The binder covers a largely hydrophobic stretch of strands and neighboring loops, with charged residues around its rim, on a STAS domain-containing protein from Pseudonocardia. It is a helical minibinder of 65 residues.

The target sequence is: MTTLSLVGARHARGDDGVGHTAAVRLVRLRGEIDAFSAPFLRDDLRREVEARPALVAVDLSDLEFMGVAGLNVLIEVRQLADERGTALMLVGSPSPPVERLLGLIGWTVVDEPVRSSRGDHRRTP

The starting design is: PPELPREYRRFPGYQRLLRALLRAGTPEEEARRQLYLLYRARDRRMSPDAFFREVARAVERAAAR

Computed backbone of the complex, before any changes:
Amino acid sequence: MTTLSLVGARHARGDDGVGHTAAVRLVRLRGEIDAFSAPFLRDDLRREVEARPALVAVDLSDLEFMGVAGLNVLIEVRQLADERGTALMLVGSPSPPVERLLGLIGWTVVDEPVRSSRGDHRRTP
Amino acid sequence: PPELPREYRRFPGYQRLLRALLRAGTPEEEARRQLYLLYRARDRRMSPDAFFREVARAVERAAAR
Repeated sequence: MTTLSLVGARHARGDDGVGHTAAVRLVRLRGEIDAFSAPFLRDDLRREVEARPALVAVDLSDLEFMGVAGLNVLIEVRQLADERGTALMLVGSPSPPVERLLGLIGWTVVDEPVRSSRGDHRRTP
Repeated sequence: PPELPREYRRFPGYQRLLRALLRAGTPEEEARRQLYLLYRARDRRMSPDAFFREVARAVERAAAR
């Protein structure tokens, strides 16, 4: 069963938007993401991105398993975040199988160095 | 709420990220809490200063869009 925990305080509840638009939404994933649970993860992460924070940081440290369906959700949500002006970053220390899966599409936790590094020429918002 | 020890607050990356969060409208106390939570979510292979710099850069770029 996949669980998602929003780590961080909700600061304000009003419609003014100032306190509610906290700059960082830290989301910790737990358990397993497979074809059954991936749609629920998709809905949850899309909701976090649609709140338009500056950053959605997805912590993979407690994630025990992620299949291709979960990978596809992360790819989809990254695209949505880019469209909304929200950064989406993977953080934490993923298990080796999860790290390998992410590696298939060149996605590393927290901008892992590639040969091009952090240079402005190849960075993508 | 817990905060990072004083020695980490001197890192340029910490200060850069704090400023980025304040510019995004986060109250200072909450921003300091977010920095602590992000630090705990850091990949241990990355130094704290480098981690904070990368997060700050991502926040700054998103804000510029």

Every structure and effect described here comes from comparing computer predictions, and none is measured. Each mutant is made from the best design so far, called the incumbent, and judged against it.

At the start, helices 3 and 4 of the binder supply most of the packing, against target residues including Val24, Leu26, Met89 and Val91. The loop between these helices reaches the target's Glu99 and Val110.

## Loop position 45

Does Arg45Lys send predicted binding up or down, or leave it flat?

Down. The binder's Arg45 forms a salt bridge with target Glu99, and with lysine there the binder cannot be placed reliably. Both side chains are positive, so charge alone seems insufficient. Arginine's longer reach and broader hydrogen-bonding group may be what this contact needs. Arg45 stays.

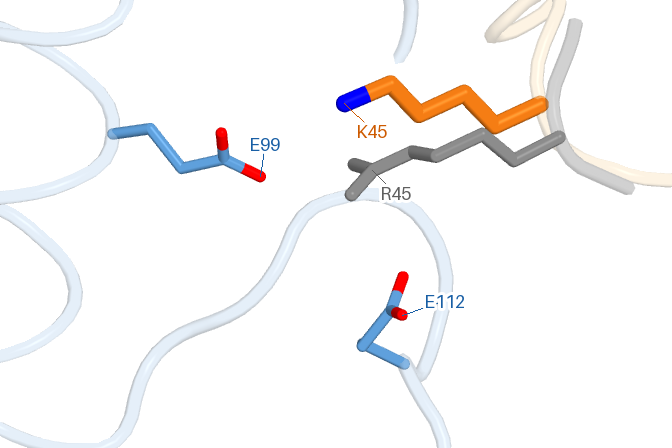
Arg45Lys is shown with the old side chain in gray, the new one in orange, and target residues Glu99 and Glu112 in blue. These views use one predicted model apiece and draw its polar contacts as dashes; the text counts only contacts that most of the models share.

## Helix 4, position 59

Does Val59Phe compromise binding?

Yes, predicted binding is severely compromised. The binder's Val59 rests against target Ala54, whereas the mutant has no dependable bound arrangement. A site that suits a compact valine probably lacks room for an aromatic ring, so the replacement is dropped.

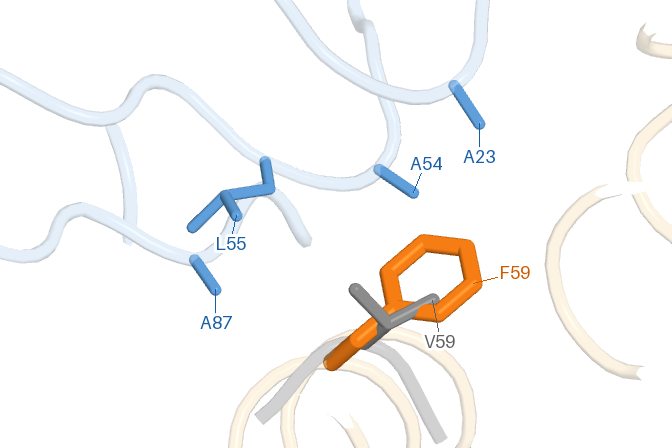
Val59Phe is shown with target Ala23, Ala54, Leu55 and Ala87.

## Helix 3, position 38

Should Leu38Ile be considered a gain-of-binding mutant?

No, it is predicted to lose a great deal of binding. The binder's Leu38 sits against Val24 on a target strand, and isoleucine leaves the docking uncertain. The two side chains are equal in size, but isoleucine branches closer to the backbone, which suggests that shape matters here. Leucine is kept.

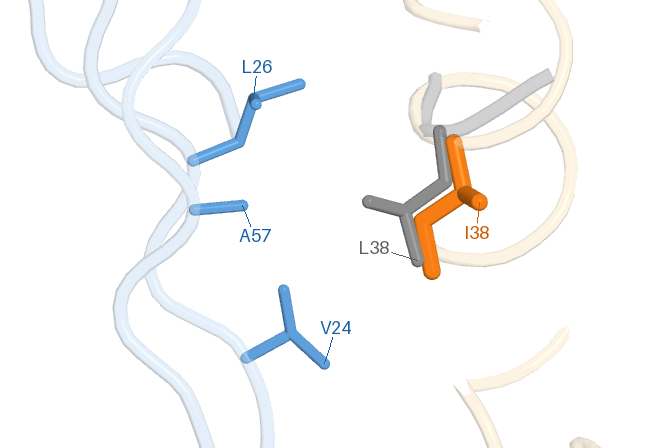
Leu38Ile appears beside target Val24, Leu26 and Ala57.

## Helix 4, position 51

Up, down or flat: how does Phe51Tyr affect modelled binding?

Sharply down. The binder's Phe51 lies against target Val91, and no convincing complex emerges with tyrosine. The only addition is a hydroxyl, which may be costly to bury on a hydrophobic strand without a hydrogen-bond partner. Phe51 remains.

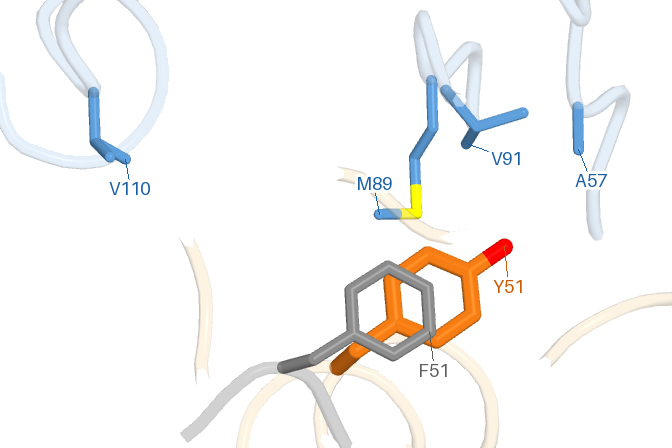
Phe51Tyr is drawn with target Ala57, Met89, Val91 and Val110.

## Helix 3, position 30

Is binding compromised by Glu30Lys?

No, predicted binding is about the same. The binder's Glu30 only grazes target Gly8. In the mutant the binder shifts, and lysine brushes target Asp16 and Ala22 just as lightly. Neither side chain appears to contribute much in these models, and the starting design remains the incumbent.

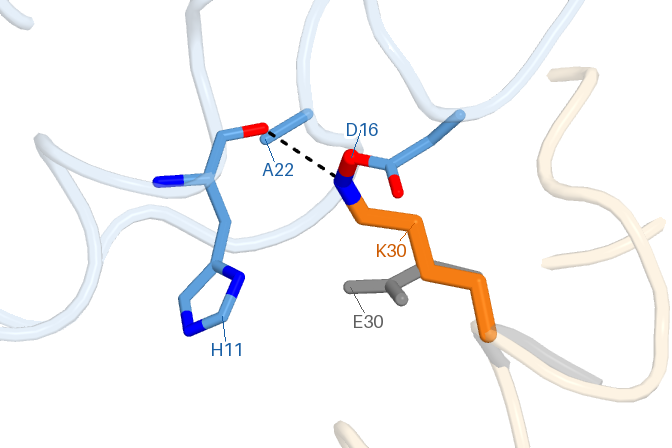
Glu30Lys is shown with target His11, Asp16 and Ala22.

## Helix 4, position 58

Does Ala58Arg count as a gain-of-binding mutant?

Yes, it is predicted to gain binding. The binder's Ala58 contacts target Met89. Arginine keeps that contact, reaches target Leu55 and donates a hydrogen bond to the backbone of target Leu88. Elsewhere, binder Arg33 gains a hydrogen bond to the backbone of target Gly8. Arginine plausibly suits position 58 because its hydrocarbon stem can lie on a greasy surface while its tip finds a carbonyl. This mutant becomes the incumbent.

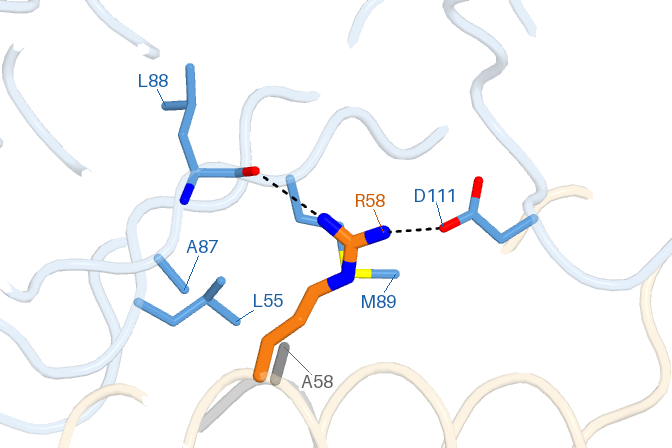
Ala58Arg appears with target Leu55, Ala87, Leu88, Met89 and Asp111.

## Loop position 43

Is predicted binding up, down or flat with Asp43Tyr?

Far down. The binder's Asp43 leans on target Val110, and with tyrosine the binder's placement becomes unreliable. The much larger ring may be hard to fit where the binder and target loops meet, though no trustworthy contacts are available to confirm this. Aspartate stays.

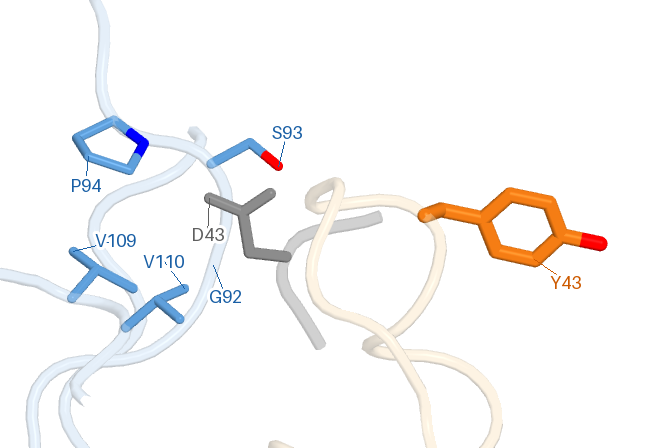
Asp43Tyr is drawn with target Gly92, Ser93, Pro94, Val109 and Val110.

## Helix 3, position 34

Does Gln34Leu compromise binding?

Yes, computed binding suffers badly. The binder's Gln34 touches target Val24, so leucine might seem a natural partner, yet the mutant yields no credible docking. The contacts do not explain the loss, and glutamine is retained.

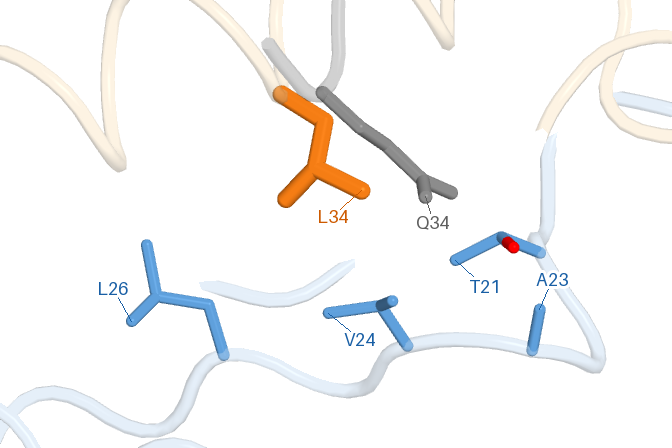
Gln34Leu is shown with target Thr21, Ala23, Val24 and Leu26.

## Helix 4, position 54

Should Glu54Lys be considered a gain-of-binding mutant?

Yes, it gains binding in the prediction. The binder's Glu54 rests on target Met89, and in the starting design it also lies near the like charge of target Asp111. Lysine preserves the Met89 contact, lies against Asp111 and forms a salt bridge with it, and hydrogen bonds to the backbone of target Val109. Binder Arg45 and Ala62 also pick up contacts with target Val110 and Thr86, respectively. Matching this acidic edge with a positive charge is the likely benefit. Glu54Lys joins Ala58Arg in the incumbent.

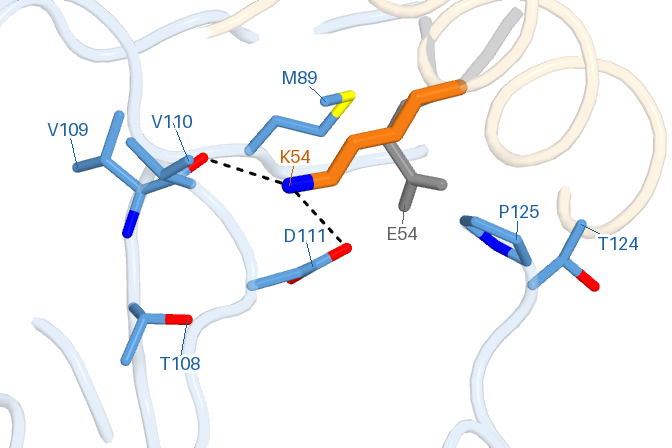
Glu54Lys appears with target residues including Met89, Val109, Val110 and Asp111.

## Helix 4, position 62

Up, down or flat: what does Ala62Asp do to expected binding?

Steeply down. The binder's Ala62 nestles against target Thr86 and Ala87. The mutant docks in a different way, with aspartate against target Phe65. The original site probably cannot accommodate a larger, charged group that prefers to stay in water. Alanine is kept.

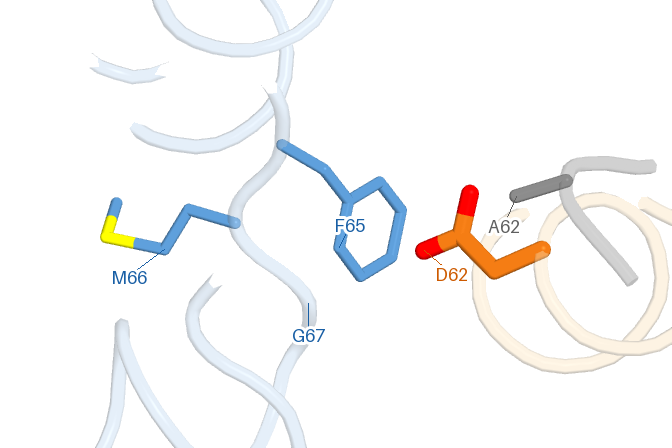
Ala62Asp is drawn with target Phe65, Met66 and Gly67.

## Position 54 revisited

Is binding compromised by Lys54Thr?

Yes, predicted binding is heavily compromised. Threonine touches target Val110 but gives up lysine's packing with target Met89 and Asp111, along with the salt bridge and the backbone hydrogen bond. Binder Asp43 and Arg45 also lose their contacts with target Val110. A short, neutral side chain apparently cannot stand in for lysine's reach and charge, so Lys54 stays.

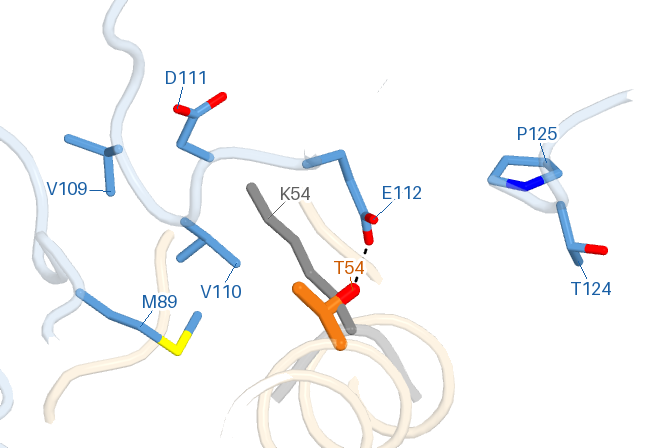
Lys54Thr is shown with target residues including Met89, Val109, Val110 and Asp111.

## Position 43 revisited

With Lys54 now in the binder, is Asp43Tyr a gain-of-binding mutant?

No, it is predicted to lose binding. Tyrosine keeps aspartate's contact with target Val110, adds one with Val109 and hydrogen bonds to target Glu99. Binder Ala41 gains a contact with target Asp59, and the backbone of binder Arg44 hydrogen bonds to target Ser93. However, binder Arg45 leaves target Val110, while Lys54 loses both its packing with target Met89 and its bond to the Val109 backbone. The new contacts seem to cost more valuable ones, and Asp43 remains.

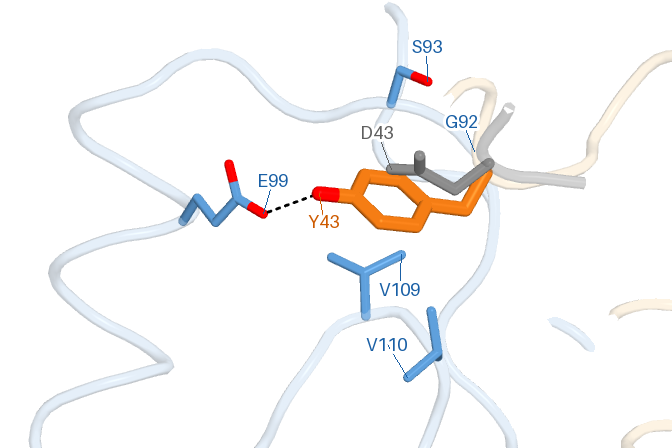
Asp43Tyr appears with target Gly92, Ser93, Glu99, Val109 and Val110.

## Position 38 revisited

Does Leu38Val move modelled binding up or down, or leave it flat?

Down, by a wide margin. In the incumbent, Leu38 contacts both Val24 and Leu55 of the target, while the valine mutant has no well-defined position on the surface. Valine is shorter and, like isoleucine, branches next to the backbone. That shared feature may spoil the fit or make the helix less stable. Leucine is retained.

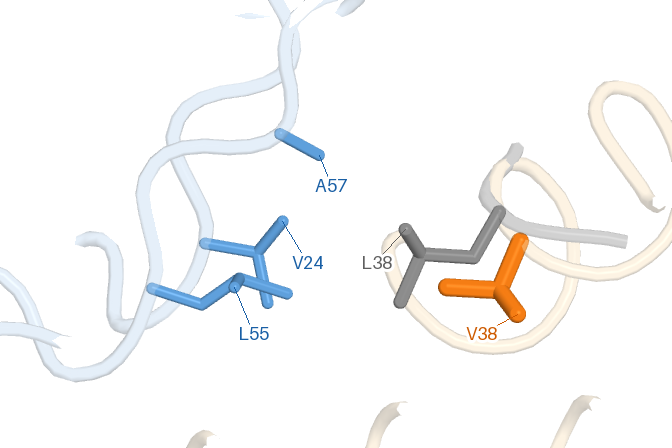
Leu38Val is drawn with target Val24, Leu55 and Ala57.

## Helix 2, position 24

Does Ala24Leu compromise binding?

It doesn't; it is predicted to strengthen it. The binder's Ala24 scarcely reaches target Ala23 and Ala54, whereas leucine settles against Ala23. The longer hydrophobic side chain probably fills spare room at the edge of the interface. Although binder Ala62 loses its contact with target Thr86, the balance is favorable and the replacement is carried forward.

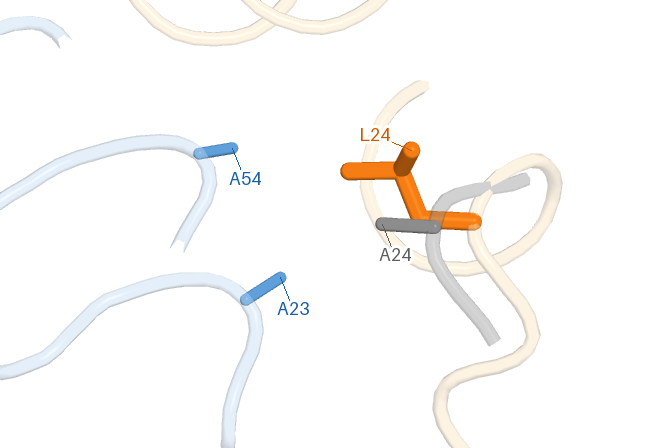
Ala24Leu is shown beside target Ala23 and Ala54.

## Helix 1, position 6

Should Arg6Glu be considered a gain-of-binding mutant?

No, the predicted effect is about neutral. Neither arginine nor glutamate at this binder position makes a consistent contact with the target, which probably explains why reversing the charge matters so little. The incumbent is unchanged.

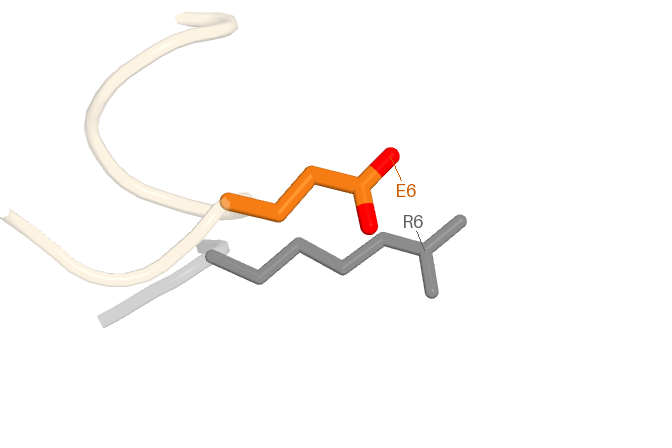
Arg6Glu is shown with no target residue close enough to be drawn.

## Loop position 44

Is computed binding up, down or flat with Arg44Leu?

Far down. The binder's Arg44 only skims target Ser93, and leucine does the same, so the contacts do not account for the drop. Arginine might help the loop hold its shape, but that is conjecture. The replacement is not kept.

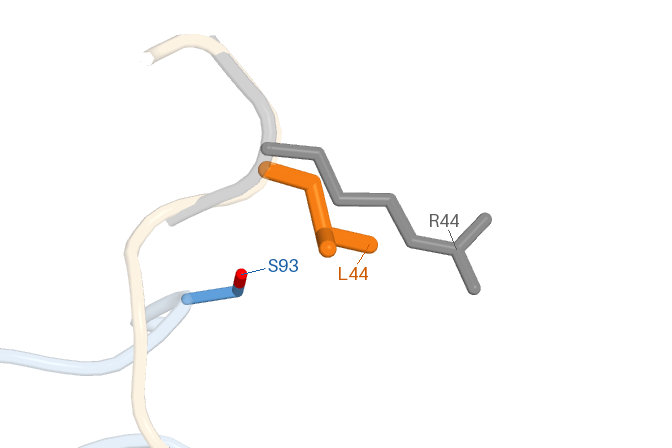
Arg44Leu appears beside target Ser93.

## The resulting design

Which design comes out best?

It is the one carrying Ala24Leu, Glu54Lys and Ala58Arg. It is predicted to bind far better than the starting design, and its interface is modelled with confidence.

Its sequence is: PPELPREYRRFPGYQRLLRALLRLGTPEEEARRQLYLLYRARDRRMSPDAFFRKVARRVERAAAR

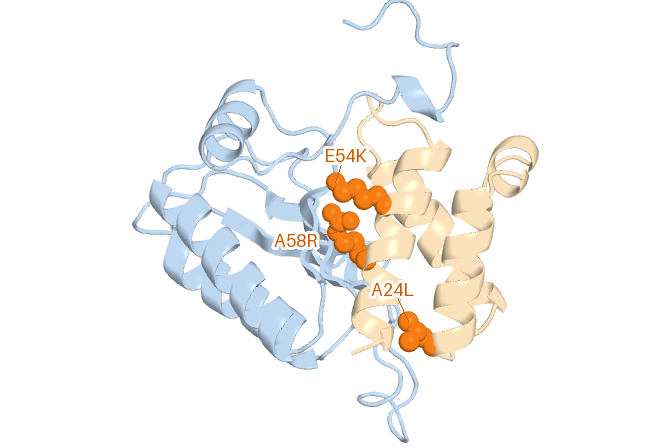
The whole final complex is shown with the target in pale blue, the binder in pale orange, and the side chains that differ from the start as orange spheres.

## Lessons for design

What does this target want from a binder?

The predictions favor a closely fitted hydrophobic center. In the final model, binder Leu38 meets target Val24, Phe51 meets Val91, Val55 meets Met89, and Val59 meets Leu55. Binder Ala41 lies against target Leu26 and Val91 and shares a backbone hydrogen bond with target Gly92. Around them, binder Leu37 and Met46 cover target Val7 and Val110, respectively. Binder positions 37, 41, 46 and 55 are untested, so their importance rests on contacts alone. At the edge, leucine is preferred to alanine at binder position 24, where it reaches target Ala23.

Around the rim, the predictions favor long, positive side chains facing the target's acids. Binder Arg45 pairs with target Glu99, Lys54 with Asp111, and the untested Arg65 with Asp82. Arginine is also favored at binder position 58, although its partners vary and it rests only on target Ala87 in the final model. That model adds a salt bridge between binder Glu30 and target Arg10, whose value is unknown.

The predictions argue against assuming that a similar side chain will do: isoleucine or valine at binder position 38, tyrosine at 51 and lysine at 45 all fare worse. They also disfavor the aromatic rings tried at 43 and 59, aspartate at 62, glutamate or threonine at 54, and leucine in place of the binder's Gln34 or Arg44. Overall, they favor preserving the central fit while adding reach and complementary charge around it.